# Mutating a minibinder against a DUF6985 domain-containing protein

The target is a bacterial DUF6985 domain-containing protein.

Target sequence: MLHDIFGEITFDIGWKRETDISLFGKNYTVKLKIQAYFEEDGITQEQEKSYLAYREDEAGKLHAAEALLRSYSDAPTTRFCPKTLLFGRDGSCALLFDDVEEPEEGIAVCLLPEEKVVSQDEYL

Starting binder sequence: MSRKKREELEERLRLARKYLVRIRRMVLDDPTDEEMEEIVEELMEDGFSFAEGFMDIPDAKDRFKYVLIELEEYVADLKEYLEEEEENQ

Predicted complex (target, then binder):
Amino acid sequence: MLHDIFGEITFDIGWKRETDISLFGKNYTVKLKIQAYFEEDGITQEQEKSYLAYREDEAGKLHAAEALLRSYSDAPTTRFCPKTLLFGRDGSCALLFDDVEEPEEGIAVCLLPEEKVVSQDEYL
Amino acid sequence: MSRKKREELEERLRLARKYLVRIRRMVLDDPTDEEMEEIVEELMEDGFSFAEGFMDIPDAKDRFKYVLIELEEYVADLKEYLEEEEENQ
């Protein structure tokens, strides 16, 4: 479907499309995922607001993510691979990474409502 | 509640939470029908019998979604129960 805020998205246990982000001077294609179990649940106002807030200051939020990753690891660009920009039903926003040192767990860099790093086991 | 029973329920909560995280991560990775069927079978094998109530749903993805929702409720209810029991001691 074509959404007036999110663009062209498809439903598959949540709404999804690809998006490009820049981290540490590199471009990545990641999945943008908008949480929903059923198509008829739609997209919440909180999800719309958090995406608009993210877009309004995308460079700032990604720079904050870089700073958080540097404080977490000495070699973040070789350790972490971004995979999913996730928008929760409550308006939370996080960038999820595979972690080559903890491949079964991974991490989430939270961007909204607050900035922090947690394990995906804690976030999910 | 006895200490032994509490420890047993805490272990069940830990296991249920691990399944929940696995399933939520699977959702993000575009799981195949086979992967969705397999995790539901694993839940039943580990004693999460609520999943059996969804086996009459023929579509693997629909079954998986309902099991996920029910697992979320299971985890939330068990966590609340254990927290209330701890506060009342």

All structures and binding outcomes here are computed predictions, with no measured affinities behind them.

## Trial 1: D29E, K61E and Y66I

With D29E, K61E and Y66I, the binder ranks about the same, so the starting sequence remains the working design. In helix 4, E61 still rests against target I13 but replaces a salt bridge to target D12 with a like-charge pairing, while I66 loses target F38. E29 also approaches a like charge, target D98. New contacts from binder V27 and L28 may offset these apparent costs.

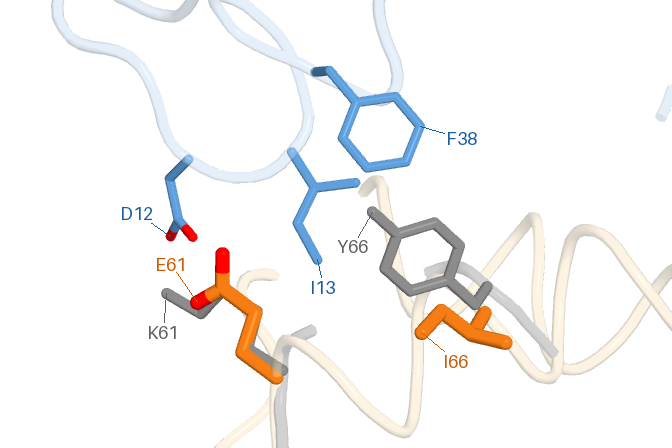
K61E and Y66I near target D12, I13 and F38, with old side chains gray, new ones orange and target residues blue. These views use one predicted model apiece and draw its polar contacts as dashes; the text goes by what most predictions agree on, which may be fewer bonds.

## Trial 2: D29S and M36N

The pair D29S and M36N ranks worse and is dropped. Serine, like aspartate, only grazes target K31. In helix 2, asparagine loses methionine's faint contact with target I13. Such small contact changes do not explain the decline.

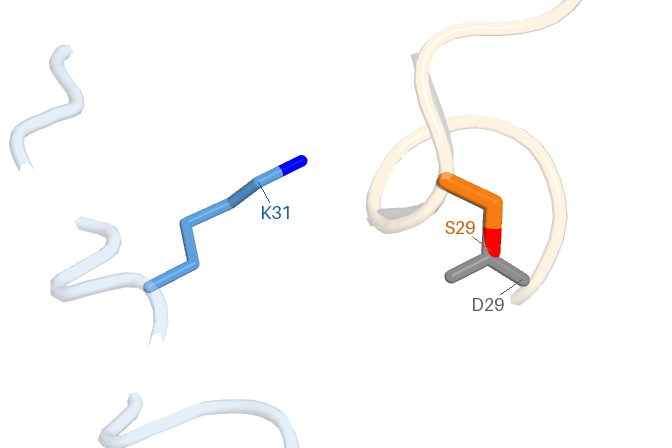
D29S beside target K31.

## Trial 3: L28V, L68F and I69V

Combining L28V, L68F and I69V gives a poorer predicted binder. The shorter V28 in helix 1 leaves target K33 for T84 and L96, while F68 and V69 keep their aromatic partners. Binder R17 and K65 lose hydrogen bonds to the target backbone, which may outweigh new bonds from V27 and D30 to target K33.

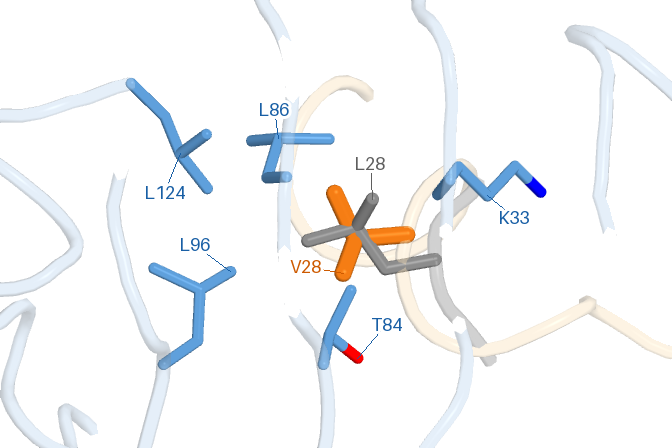
L28V among target K33, T84, L86, L96 and L124.

## Trial 4: R17E and R25A

Together, R17E and R25A rank far worse. Both remove positive charge from helix 1 opposite an acidic target surface. E17 loses arginine's hydrogen bond to the target D121 backbone, and alanine cannot reproduce R25's bonds to target Q120 and the backbone of E104 and E105. Either loss could contribute.

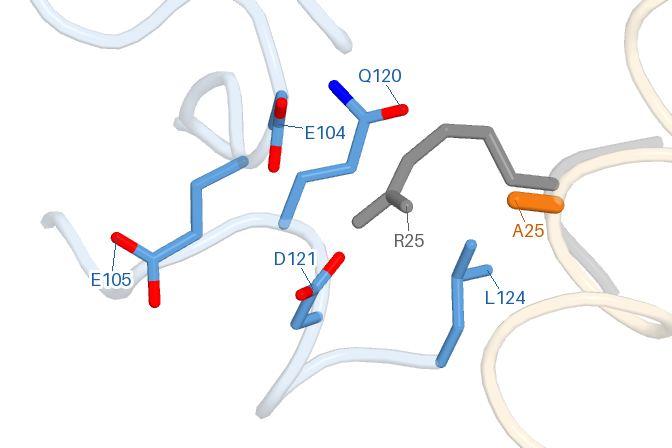
R25A opposite target E104, E105, Q120, D121 and L124.

## Trial 5: R25K, K65Q and I69V

The combination R25K, K65Q and I69V ranks better and becomes the working design. Lysine keeps the backbone hydrogen bonds to target E104 and E105, lies against Q120 and L124, and adds a salt bridge to D121. Q65 stops packing against target Y37 but still bonds to its backbone, and V69 retains Y37 and F38. The salt bridge is a plausible source of the gain, though no mutation is tested alone.

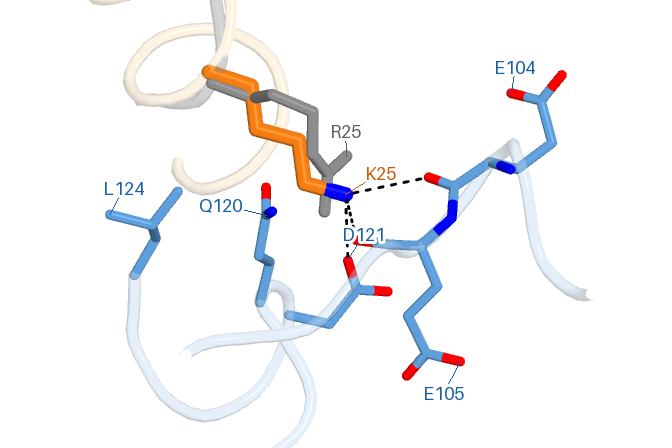
R25K with target E104, E105, Q120, D121 and L124.

## Trial 6: K25H, M36F and F64M

Introducing K25H, M36F and F64M makes a poorer predicted binder. Histidine, shorter and mostly uncharged, hydrogen-bonds to target Q120 and D121 but loses the salt bridge and both backbone partners, E104 and E105. F36 settles against target I13 as M64 largely withdraws from it, so any gain there may simply be cancelled.

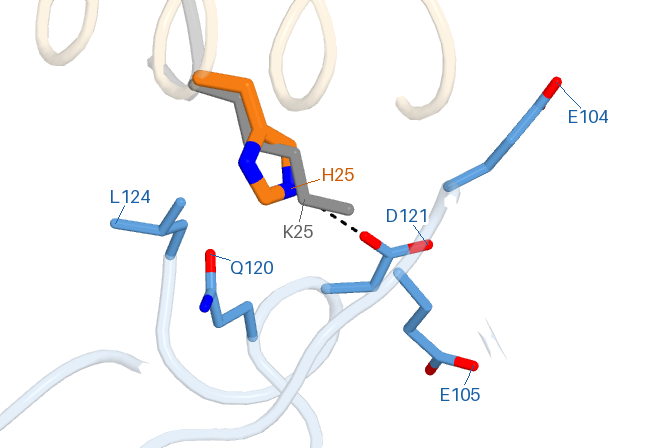
K25H near target E104, E105, Q120, D121 and L124.

## Trial 7: L28I and E72W

With L28I and E72W, the design ranks far worse. The β-branched I28 shifts from target K33 toward T84, L86 and L96, a broader set of contacts that need not mean a better fit. In helix 4, tryptophan loses glutamate's hydrogen bond to target Y37 and, despite its size, hardly meets the ring.

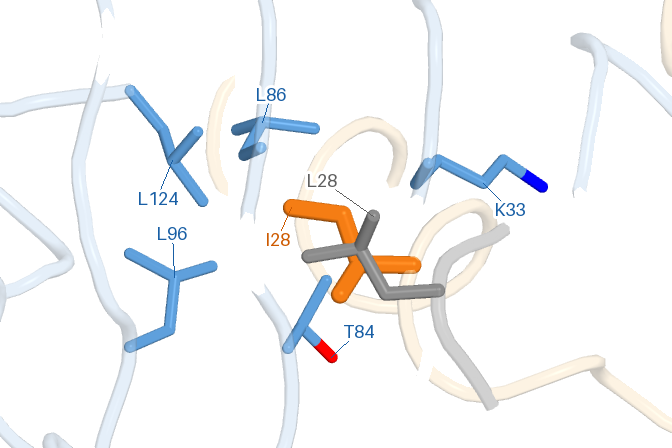
L28I amid target K33, T84, L86, L96 and L124.

## Trial 8: L28I and E72Q

Pairing L28I with E72Q ranks worse than the working design. Glutamine preserves both the hydrogen bond and the packing with target Y37, so suspicion falls on I28, which again leaves target K33. The larger drop in trial 7 suggests that tryptophan at 72 carries an additional cost.

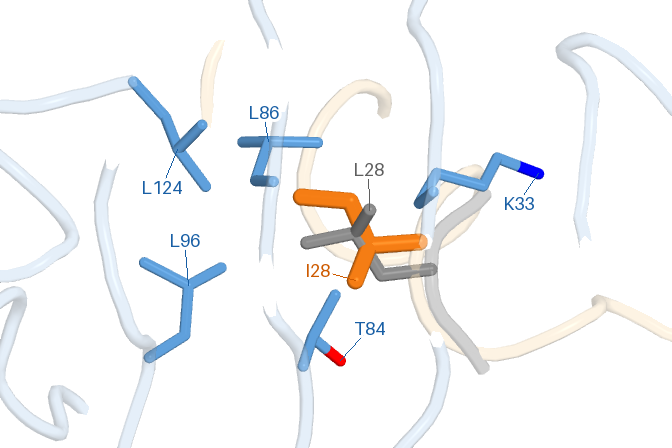
L28I with target K33, T84, L86, L96 and L124.

## Trial 9: D62L and Y66H

D62L with Y66H yields a better predicted binder, and both are carried forward. Histidine keeps a ring against target F38, while leucine brushes that residue where aspartate had no lasting contact. Removing a charge beside a phenylalanine, and from a binder facing an acidic target, may help, but the two contributions cannot be separated.

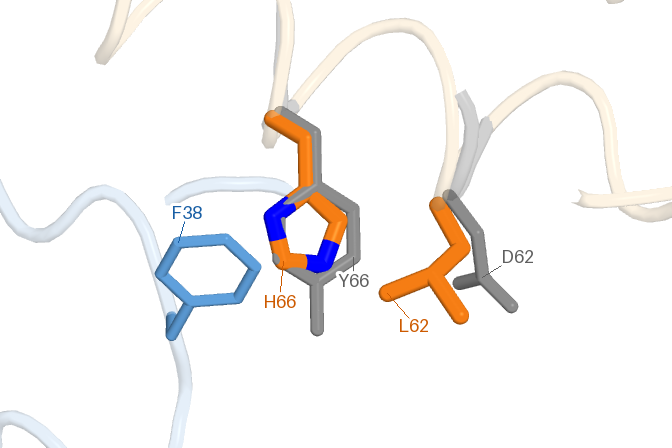
D62L and Y66H beside target F38.

## Trial 10: E10K and L20K

The mutations E10K and L20K leave the ranking essentially unchanged and are not kept. Position 10 stays clear of the target, and K20 gains only a glancing contact with target L124. Extra positive charge on helix 1 seems to offer little without a partner.

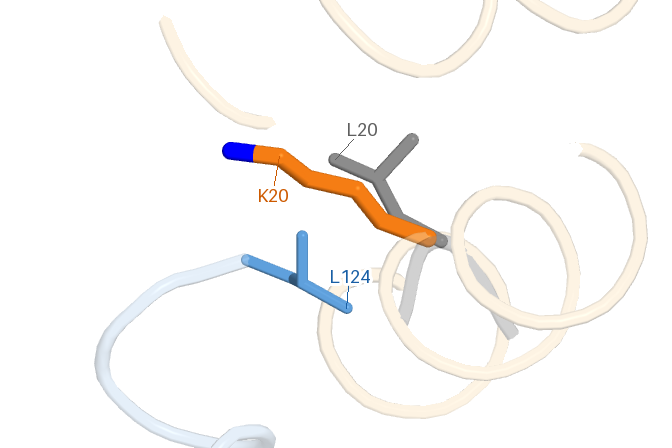
L20K near target L124.

## Trial 11: V27A, M36Y and E72D

The set V27A, M36Y and E72D ranks worse. Alanine gives up valine's packing against target I13, although its backbone now bonds to target K33 and Y36 moves against I13. The shorter D72 keeps the hydrogen bond to target Y37 without the packing. Tyrosine may be an inadequate substitute for valine's hydrophobic contact.

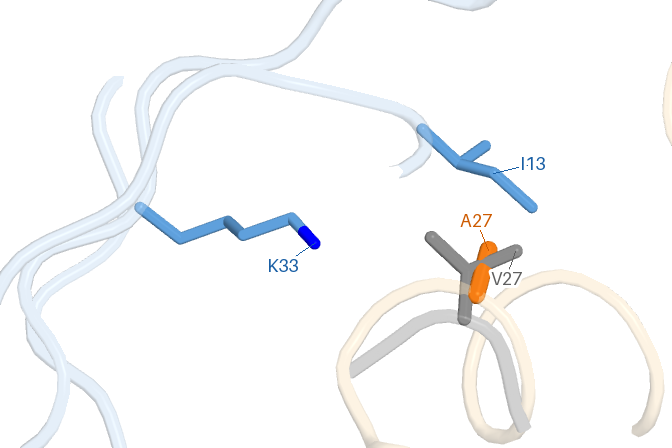
V27A with target I13 and K33.

## Trial 12: D29S and E72A

With D29S and E72A, the design ranks about level, and the working design stands. S29 still skims target K31, while alanine loses the hydrogen bond and most contact with target Y37. That bond therefore appears dispensable, pointing to bulk as tryptophan's problem in trial 7. The tolerance of D29S also makes M36N the likelier liability in trial 2.

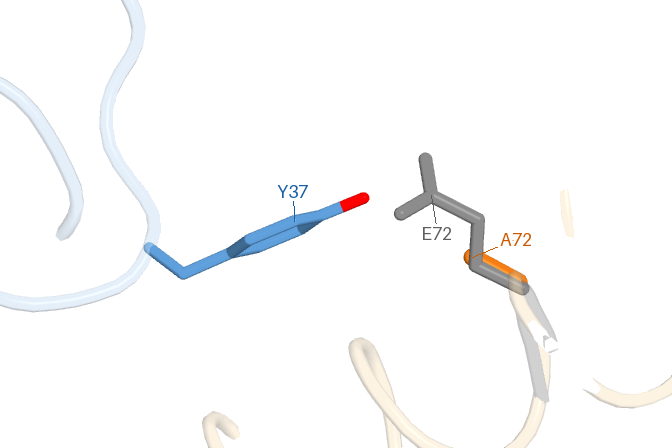
E72A beside target Y37.

## Trial 13: R17K and K61D

R17K and K61D produce a far poorer predicted binder. K17 loses arginine's by now faint contacts with target D121, E122 and L124. D61 puts a negative charge beside target D12 and loses I13, while binder K25 slips off target L124. Because the charge reversal was tolerated with glutamate in trial 1, lost packing or the change at 17 may matter more than charge alone.

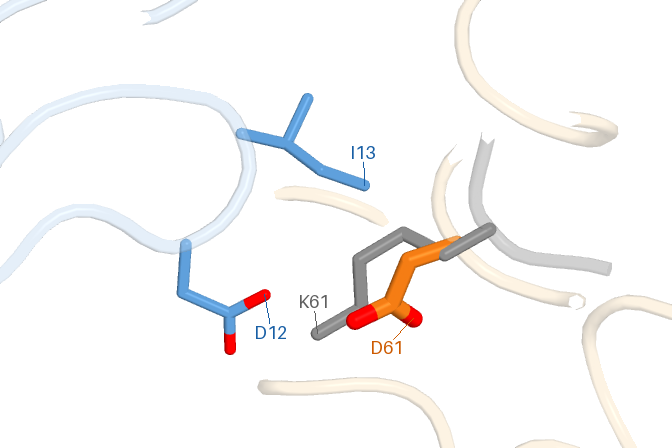
K61D near target D12 and I13.

## Trial 14: K25S and L28W

The double mutation K25S and L28W ranks far worse. Serine is too short for lysine's backbone hydrogen bonds and its salt bridge to target D121. Tryptophan keeps target K31 and K33 and reaches L86, L96 and L124, yet this added hydrophobic contact does not rescue the design. The result echoes trial 4, which also truncates position 25.

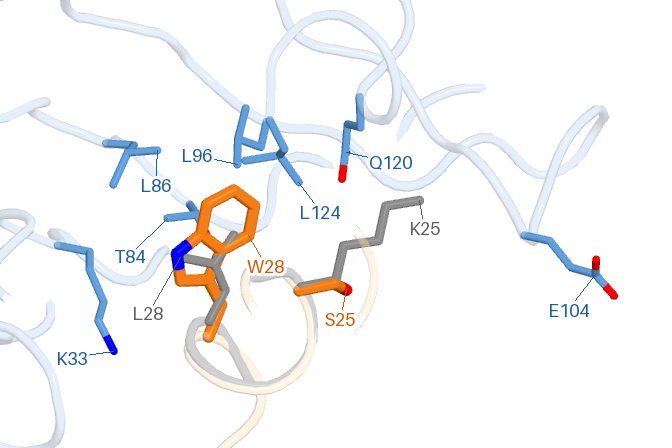
K25S and L28W with target K33, L86, L96, E104, Q120 and L124.

## Trial 15: R24E, V27A and M36Y

Making R24E, V27A and M36Y gives a far poorer predicted binder. Arginine lies against target L124 and hydrogen-bonds to its backbone, whereas glutamate cannot donate that bond and instead meets target Y37. A27 scarcely reaches target I13, and Y36 makes no stable contact. The decline exceeds that of trial 11, which shares V27A and M36Y, implicating R24E.

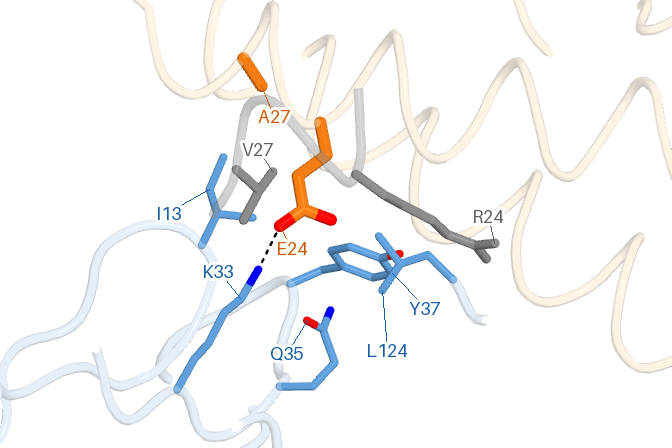
R24E and V27A near target I13, K33, Y37 and L124.

## Trial 16: M36Y, A60P and V67A

The variant carrying M36Y, A60P and V67A ranks worse. Y36 gains packing against target I13, and positions 60 and 67 have no persistent target contact before or after. The contacts do not account for the result, though proline or a smaller side chain could disturb helix 4.

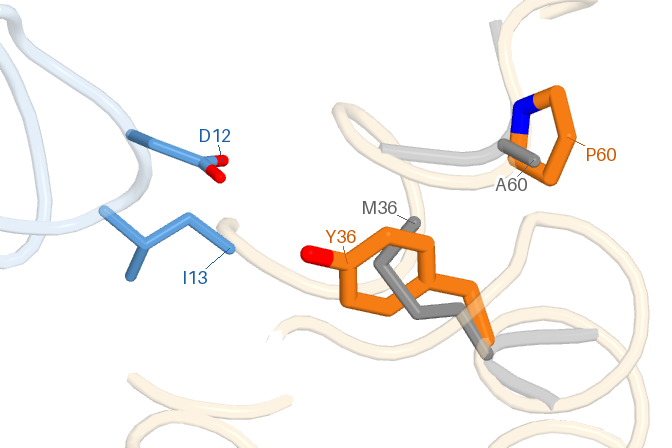
M36Y and A60P near target D12 and I13.

## Trial 17: L68M and E72H

For L68M with E72H, the ranking is much the same, and neither is adopted. Flexible methionine keeps target Y37 and also reaches I13, while histidine reproduces glutamate's hydrogen bond and packing with Y37. Both positions appear to accept substitutions that preserve their roles.

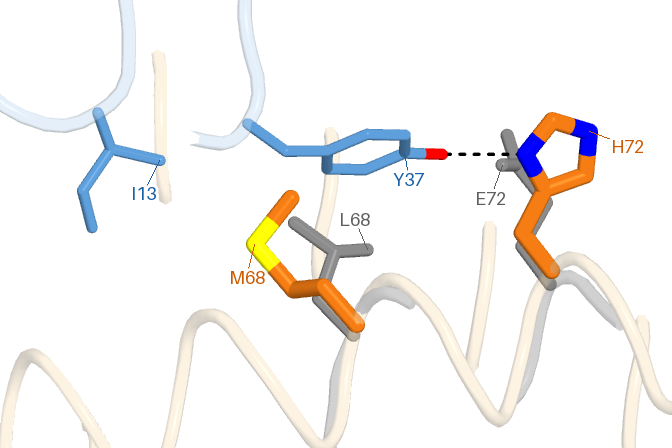
L68M and E72H with target I13 and Y37.

## The final design

The best design is that of trial 9, carrying R25K, D62L, K65Q, Y66H and I69V. It ranks far better than the start, and its interface is predicted with confidence.

Final binder sequence: MSRKKREELEERLRLARKYLVRIRKMVLDDPTDEEMEEIVEELMEDGFSFAEGFMDIPDAKLRFQHVLVELEEYVADLKEYLEEEEENQ

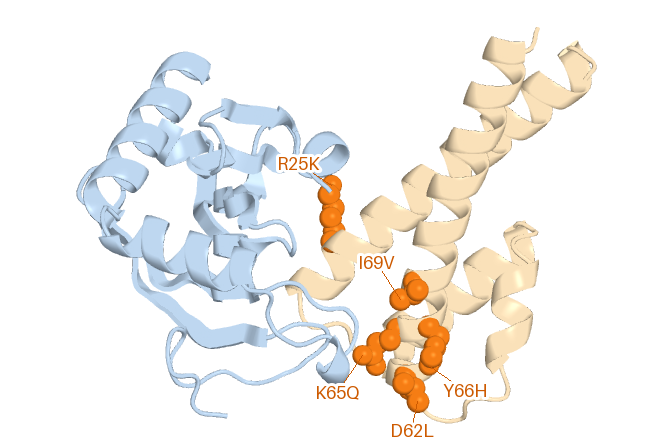
The final complex, with the target pale blue, the binder pale orange and side chains that differ from the start as orange spheres.

## What the target wants from a binder

On helix 1, the predictions favor long, positively charged side chains at 24 and 25. R24 holds target L124, and K25 links target D121 to the backbone of E104 and E105. Position 28 appears best as leucine against target K33, with valine at 27 covering target I13. The adjoining D30 forms salt bridges with target K16 and K31, although it is never varied.

On helix 4, they favor a largely nonpolar face against target I13, Y37 and F38, supplied by F64, H66, L68 and V69, with L62 at its edge. Q65 adds a hydrogen bond to the target Y37 backbone, and K61 pairs with target D12 while reaching I13. Position 72 is permissive, tolerating alanine or histidine.

The predictions disfavor designs with short side chains at 25, acid at 24, β-branched residues at 28, alanine at 27, aspartate at 61 or tryptophan at 72, as well as those replacing R17 or M36. Every trial combines mutations, so these preferences remain inferences about individual positions.